# Side-chain changes in a minibinder against ribonuclease H

The binder covered a patch of β-strands on ribonuclease H from Eubacteriales, together with neighbouring loops and parts of the flanking helices. This surface mixed hydrophobic side chains with polar and charged ones, and the 93-residue minibinder met it with its second and third helices.

Target sequence: MAQNIIFDRSISVECKIYVDGSYNSKTNIFSYGMVIIRNGQEITSNRSFFEPEMAQMRNVAGEIMGATAAMEYCLENNISECFLFYDYEGIEKWPLREWKANRIGTKNYVDFYDSIKDKVKIKFIHVKGHSGDKYNEMADRLAKAAAGI

Starting binder sequence: SAVRELLAVARRVERELRRDKRRFRPADFEKNLAITKVVIGALERARATGEEVARGGASDADRAHAERNARRALADGRRFLRAVRRELRKARQ

Folding the sequences together gives this model.
């Protein structure tokens, strides 16, 4: 008998999180939408931000905040592995050092990722916008609603 | 609750904006109205999430997530509404 009870804990939970950002140029509000698929449940949220310096990155600012919120959710729920679905390539390339993080907002994002990467394994999954993916479209709608679009 | 209270404030601000519409340049009115509607929407979603979690079956972590989301909606909403109220006061003088 090579396996023990710990095996059940290692296969228990798949967590998928879809994030998308939005930006309203009339108000300078940026936002994220987030869809969490976990334990057969679907949890949605969104959030709006009014931060003029970070708003210069428009919808990318929202996607950064969404990716950060997804990682925070994983920490709060003791999730050791998460499939993070995103649209903007920097969400993966900045923390993996394929792109240089030159702005305070992207540097803060990379610093946060570094602080949690040993506790939560983030598997980055790129999803192109308008690909027809149900949950990516839902995250997009949630982000747009939060931005007032 | 704090969410319901701030939602009532936000709805009053919307009524005041509409009543005083002619005191604003059109672009300024539309901007302040849009900001106020964003606050209302965020608070309504926070309330709905809290009610869903309260109906049962939610884990302690899911309840904590909903509470953090509500706290953030309150903080953001208060900040946004202060800015809109400032513009209303300016328009009234």
């Amino acid at each position: 008998m090579a396996q023990n009870i710990i095996f059940d804990r290692s296969i228990s939970v798949e967590c998928k999180i879809y994030v998308d950002g939005s930006y309203n140029s009339k108000t300078n509000i940026f936002s994220y939408g987030m869809v969490i698929i976990r334990n057969g449940q679907e949890i949605t949220s969104n959030r709006s931000f009014f931060e003029p310096e970070m708003a210069q990155m428009r919808n990318v600012a929202g996607e950064i905040m969404g990716a950060t919120a997804a990682m925070e959710y994983c920490l709060e729920n003791n999730i050791s592995e998460c499939f993070l679905f995103y649209d903007y390539e920097g969400i993966e390339k900045w923390p993996l050092r394929e792109w240089k993080a030159n702005r305070i907002g992207t540097k803060n994002y990379v610093d946060f990722y570094d602080s949690i990467k040993d506790k939560v394994k983030i598997k980055f999954i790129h999803v192109k916008g308008h690909s027809g993916d149900k949950y990516n479209e839902m995250a997009d709608r949630l982000a747009k609603a939060a931005a007032g679009i | 609750s704090a969410v319901r209270e701030l939602l009532a404030v936000a709805r009053r601000v919307e009524r005041e904006l509409r009543r005083d519409k002619r005191r604003f340049r059109p672009a300024d009115f539309e901007k302040n109205l849009a900001i106020t509607k964003v606050v209302i929407g965020a608070l309504e979603r926070a309330r709905a999430t809290g009610e869903e979690v309260a109906r049962g079956g939610a884990s302690d972590a899911d309840r904590a997530h909903a509470e953090r989301n509500a706290r953030r909606a309150l903080a953001d909403g208060r900040r946004f509404l202060r800015a809109v109220r400032r513009e209303l006061r300016k328009a009234r003088q």

All structures and effects on binding described here came from computational prediction, and none was measured. Each round made one change to the parent, meaning the best design up to that point, and was judged against it.

## Round 1: I35Q

The change I35Q replaced Ile35, which lay on binder helix 2 against the target's loop residue Thr27. Predicted affinity decreased sharply. The variant could not be placed reliably on the target, which suggested that a polar amide was a poor substitute for the branched hydrocarbon.

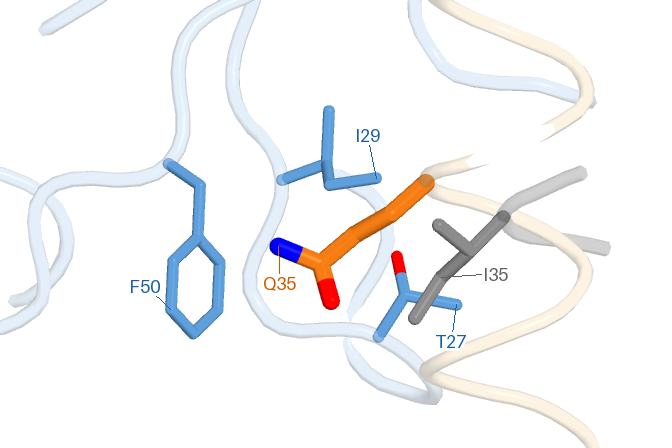
I35Q near target Thr27, Ile29 and Phe50, with the old side chain in gray, the new one in orange and target residues in blue. Dashes in these pictures mark polar contacts in a single prediction; the text follows the consensus of the predictions, so the two can differ.

## Round 2: D76Q

On binder helix 3, Asp76 formed a salt bridge with target Arg47, and D76Q removed its charge. The predicted effect was strongly negative. No dependable binding arrangement emerged, probably because glutamine, although able to form hydrogen bonds, cannot balance the arginine's charge.

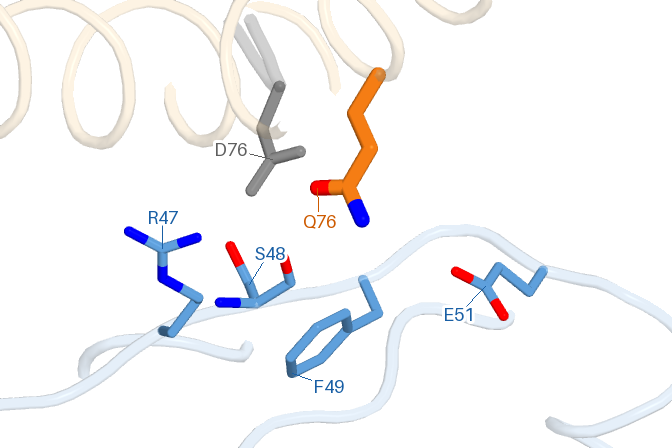
D76Q beside target Arg47, Ser48, Phe49 and Glu51.

## Round 3: A34G

Ala34 of binder helix 2 only grazed target Thr27, and A34G took away its methyl group. Predicted affinity increased greatly, and this variant became the parent. Gly34 made equally little contact, so the contacts did not explain the gain. Glycine usually destabilizes a helix, but here it may have allowed an easier fit beside the target loop.

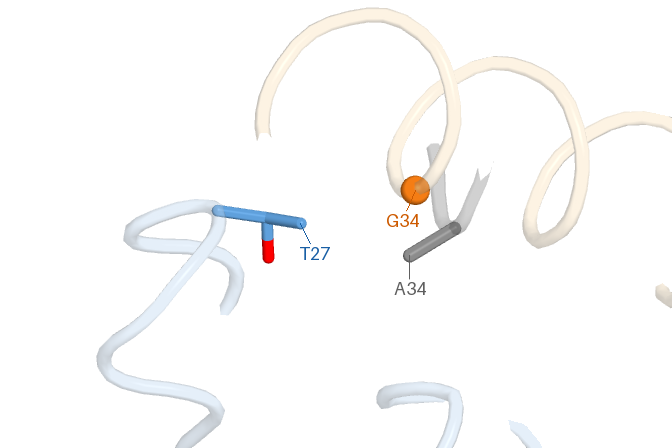
A34G next to target Thr27.

## Round 4: F80W

With F80W, a larger ring replaced Phe80, which rested on target Ser48, Phe49 and Phe50 from binder helix 3. The predicted effect was negative. Trp80 touched the same residues, so its extra bulk found no new partner and may have been harder to accommodate.

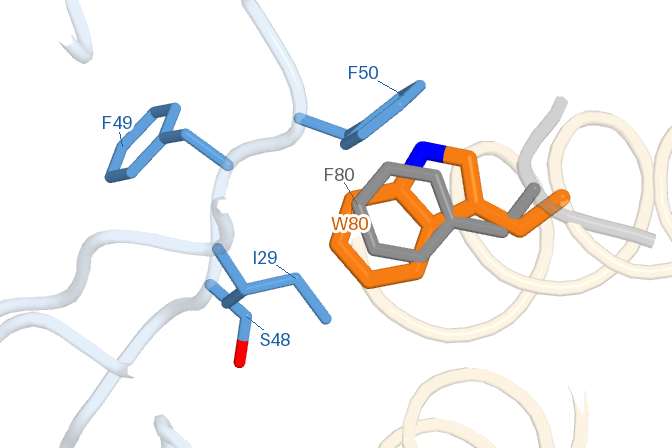
F80W with target Ser48, Phe49 and Phe50.

## Round 5: I35S

Binder Ile35, still in contact with target Thr27, was shortened to serine by I35S. A large decrease in predicted affinity followed, and the binder's position became uncertain. A small hydroxyl-bearing side chain presumably offered too little nonpolar surface.

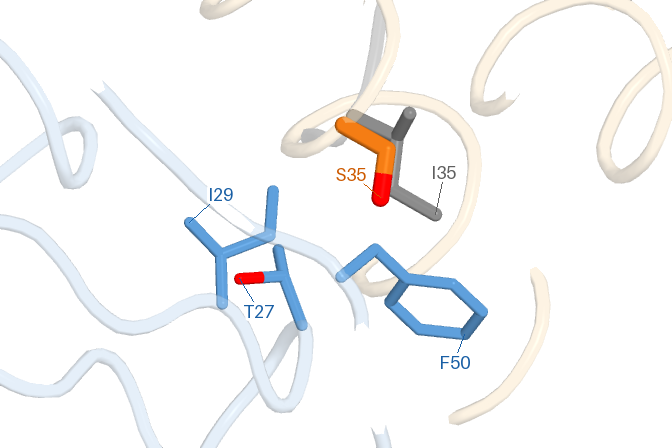
I35S shown with target Thr27, Ile29 and Phe50.

## Round 6: G34E

The change G34E put a long acidic side chain at binder Gly34, which had only brushed target Thr27. Predicted affinity decreased steeply. Glu34 leaned on Thr27 and hydrogen-bonded to target Asn24, so added contacts did not guarantee a better design. Since glycine outranked both alanine and glutamate, free space seemed to matter more here.

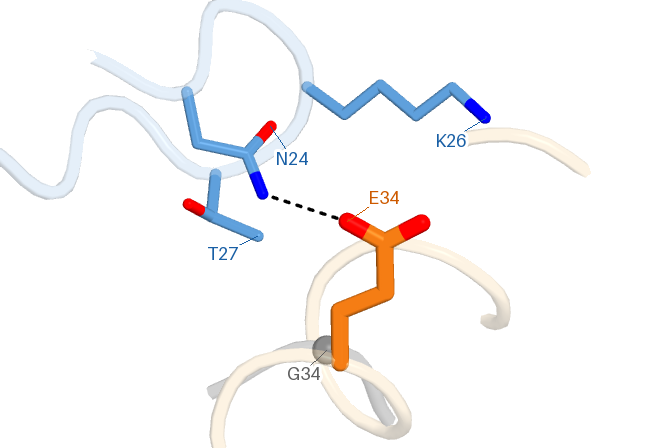
G34E near target Asn24, Lys26 and Thr27.

## Round 7: K31L

In the parent, Lys31 of binder helix 2 lay against target Phe50, and K31L made it shorter and uncharged. The predicted effect was large and negative. Leu31 touched target Thr27 instead, while binder Ile35 lost its contact with that threonine and binder Phe80 lost target Ser48. The branched leucine may have disturbed the seating of both helices.

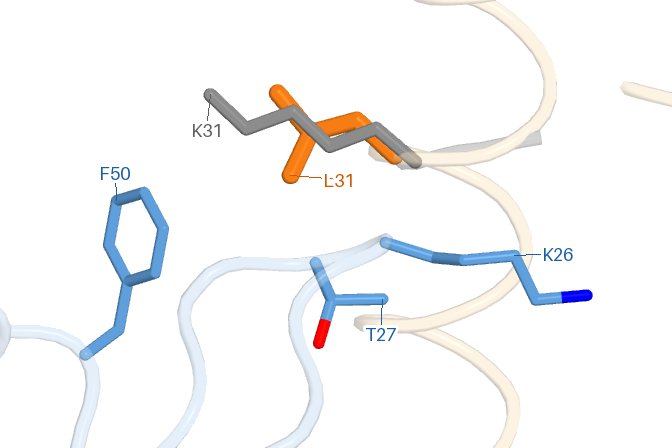
K31L with target Lys26, Thr27 and Phe50.

## Round 8: I35E

Through I35E, a negative charge entered where binder Ile35 met target Thr27. Predicted affinity decreased greatly. The modelled complex was too uncertain to assign contacts, but the cost of stripping water from a carboxylate at a packing position offered a plausible reason.

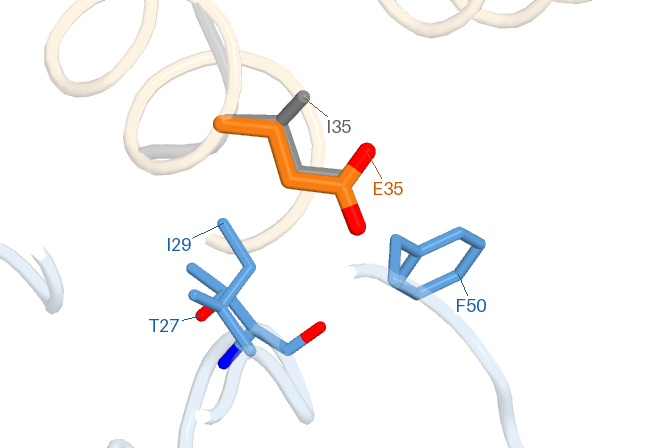
I35E laid onto the parent's pose, with target Thr27, Ile29 and Phe50.

## Round 9: D76Q

The change D76Q was next made in the Gly34 parent, where binder Asp76 still paired with target Arg47. Its predicted effect was again strongly negative, with no trustworthy placement of the binder. Glycine at position 34 apparently could not make up for the missing charge.

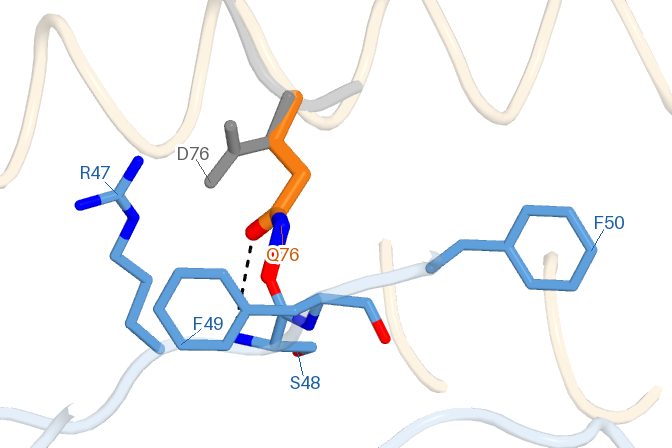
D76Q near target Arg47, Ser48, Phe49 and Phe50.

## Round 10: H65Q

His65 of binder helix 3 sat against the target's strand residue Ile43, and H65Q exchanged its ring for an amide. Predicted affinity decreased. Gln65 kept the contact, leaving the cause unclear, although a rigid ring may have covered the isoleucine better than a flexible chain.

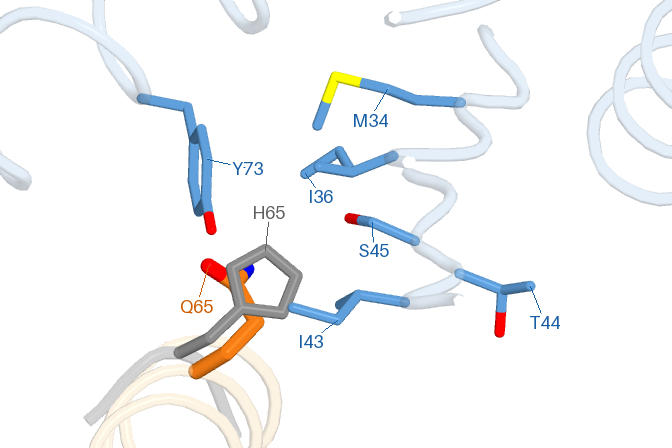
H65Q with target residues including Ile43, Ser45 and Tyr73.

## Round 11: R45Y

Binder Arg45, on helix 2, hydrogen-bonded to target Asn46 before R45Y made it aromatic. The change had a negative predicted effect. Tyr45 found no lasting partner, binder His65 parted from target Ile43, and binder Arg72 lost a salt bridge with target Glu72. The stiffer tyrosine probably could not reproduce arginine's reach.

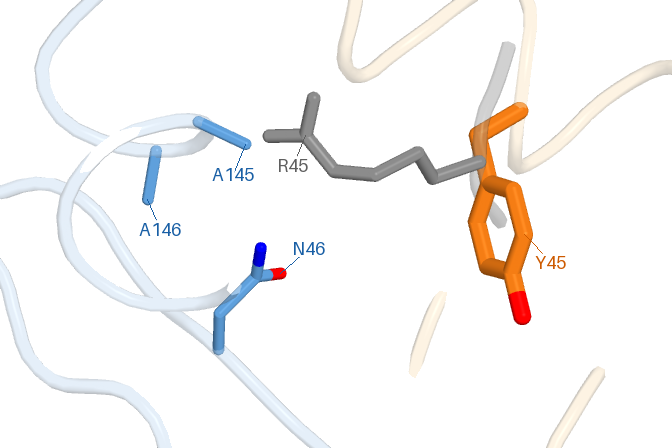
R45Y near target Asn46, Ala145 and Ala146.

## Round 12: F80A

The change F80A removed the ring with which binder Phe80 contacted target Ser48, Phe49 and Phe50. The predicted effect was positive, and Ala80 was carried forward with Gly34. Ala80 touched only Phe50, a target residue that also gained binder Val38 as a neighbour and lost binder Lys31. The ranking of alanine over phenylalanine over tryptophan suggested that less bulk let the helices settle better around Phe50.

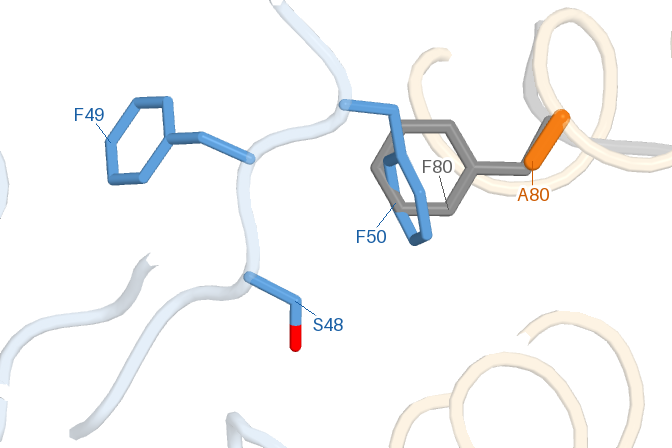
F80A beside target Ser48, Phe49 and Phe50.

## Round 13: V38R

Val38 of binder helix 2 was nestled against target Ile29 and Phe50 when V38R introduced a long, charged side chain. Predicted affinity decreased by a wide margin. The binder adopted a different pose, with Arg38 touching target Phe112 and Glu72 and forming a salt bridge with the latter. The original hydrophobic site probably could not accept arginine.

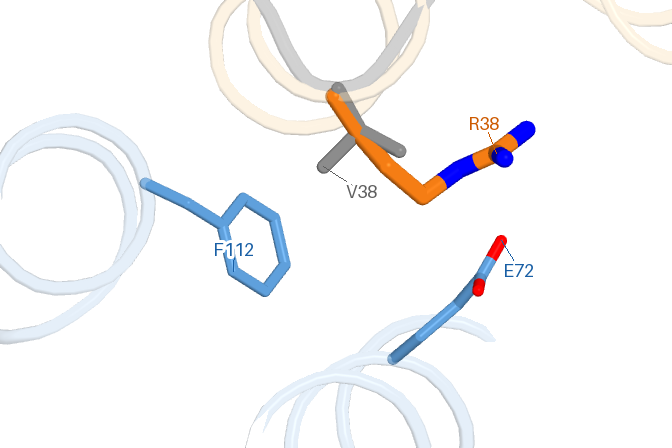
V38R with the parent laid onto the new pose, beside target Glu72 and Phe112.

## Round 14: R45V

A short nonpolar side chain replaced binder Arg45, the hydrogen-bond partner of target Asn46, in R45V. The result was a decrease in predicted affinity. Val45 made no consistent target contact, although binder Arg72 gained a hydrogen bond to target Tyr32. As with tyrosine, losing the bond to Asn46 was the likely cost.

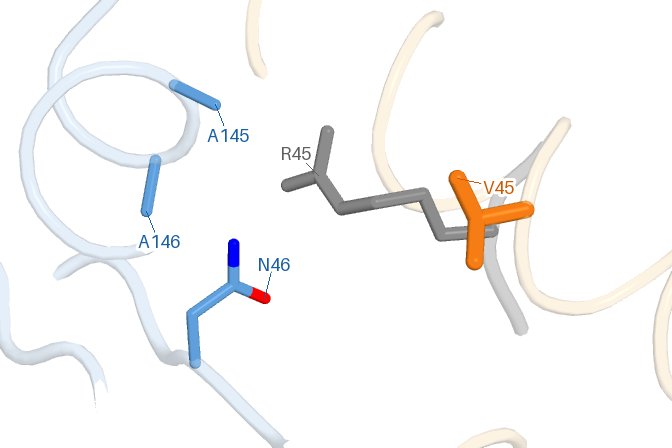
R45V with target Asn46, Ala145 and Ala146.

## Round 15: I35R

Binder Ile35 now rested on target Ile29 and Phe50, and I35R gave this position a positive charge. The predicted effect was severely negative, and no reliable complex was obtained. Neutral polar, acidic and basic replacements had all fared alike, pointing to a need for hydrophobic packing.

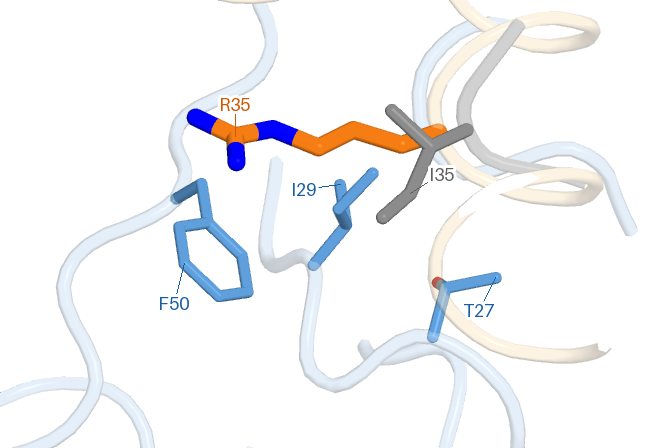
I35R near target Thr27, Ile29 and Phe50.

## Round 16: R72L

Arg72 of binder helix 3 formed a salt bridge with target Glu72 but also pressed against the like-charged target Arg47. With R72L, predicted affinity increased, and the variant became the parent. Leu72 kept the packing on Arg47 and gave up the salt bridge. Elsewhere, binder Asp62 came into contact with target Ile43, and binder His65 gained a hydrogen bond to target Ser45. Relief of charge repulsion, together with these contacts, probably outweighed the lost ion pair.

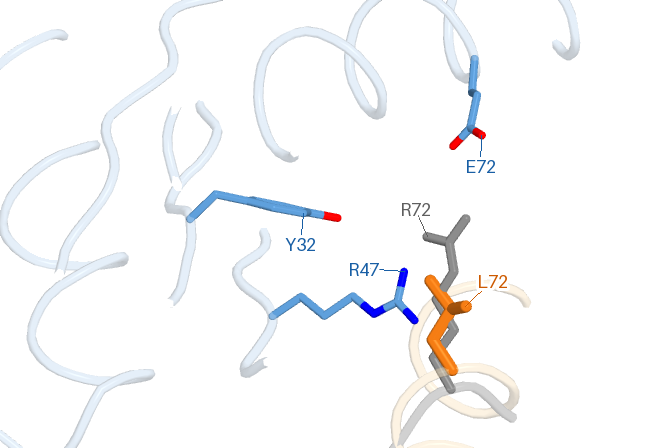
R72L with target Tyr32, Arg47 and Glu72.

## Round 17: D76A

The change D76A trimmed binder Asp76, still salt-bridged to target Arg47, to a methyl side chain. Predicted affinity decreased sharply, and the binder could not be positioned with confidence. Because a small neutral residue served as poorly as a longer one, the carboxylate itself appeared to be needed.

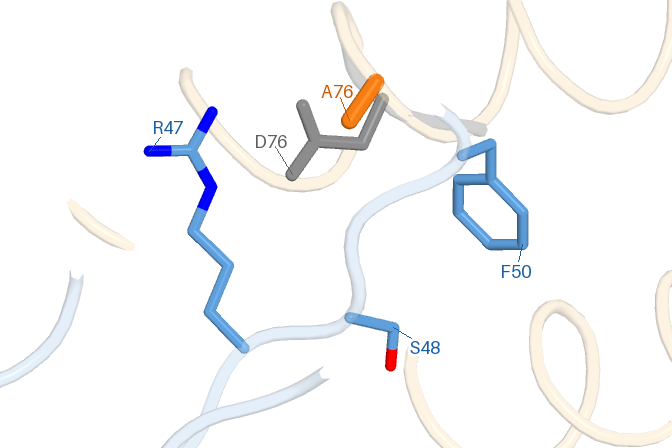
D76A laid onto the parent's pose, with target Arg47, Ser48 and Phe50.

## The design carrying A34G, R72L and F80A

The best design overall combined A34G, R72L and F80A. Its predicted affinity was far higher than that of the starting binder, and its interface was modelled with confidence.

Final binder sequence: SAVRELLAVARRVERELRRDKRRFRPADFEKNLGITKVVIGALERARATGEEVARGGASDADRAHAERNARLALADGRRALRAVRRELRKARQ

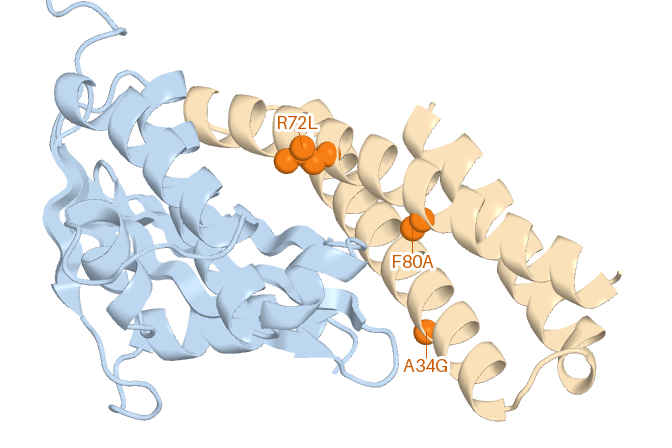
The final complex, with the target in pale blue, the binder in pale orange and the changes A34G, R72L and F80A as orange spheres.

On binder helix 2, the predictions favored branched hydrophobic residues, Ile35 and Val38, against target Ile29 and Phe50. On helix 3, they favored the acidic Asp76 opposite target Arg47, with the uncharged Leu72 packed against the same arginine. Small residues were preferred nearby, glycine at binder position 34 and alanine at 80. Binder Lys31, Arg45 and His65 each outranked the replacements tried, although Arg45 was not among the final contacts. Binder Arg68 formed salt bridges with target Glu72 and Glu76, but its contribution was never tested.

The predictions argued against polar or charged residues at binder position 35, arginine at 38, loss of the acid at 76, bulk at 34 or 80, and a positive charge beside target Arg47. For this surface, they favored a compact hydrophobic fit and well-matched charges over larger side chains.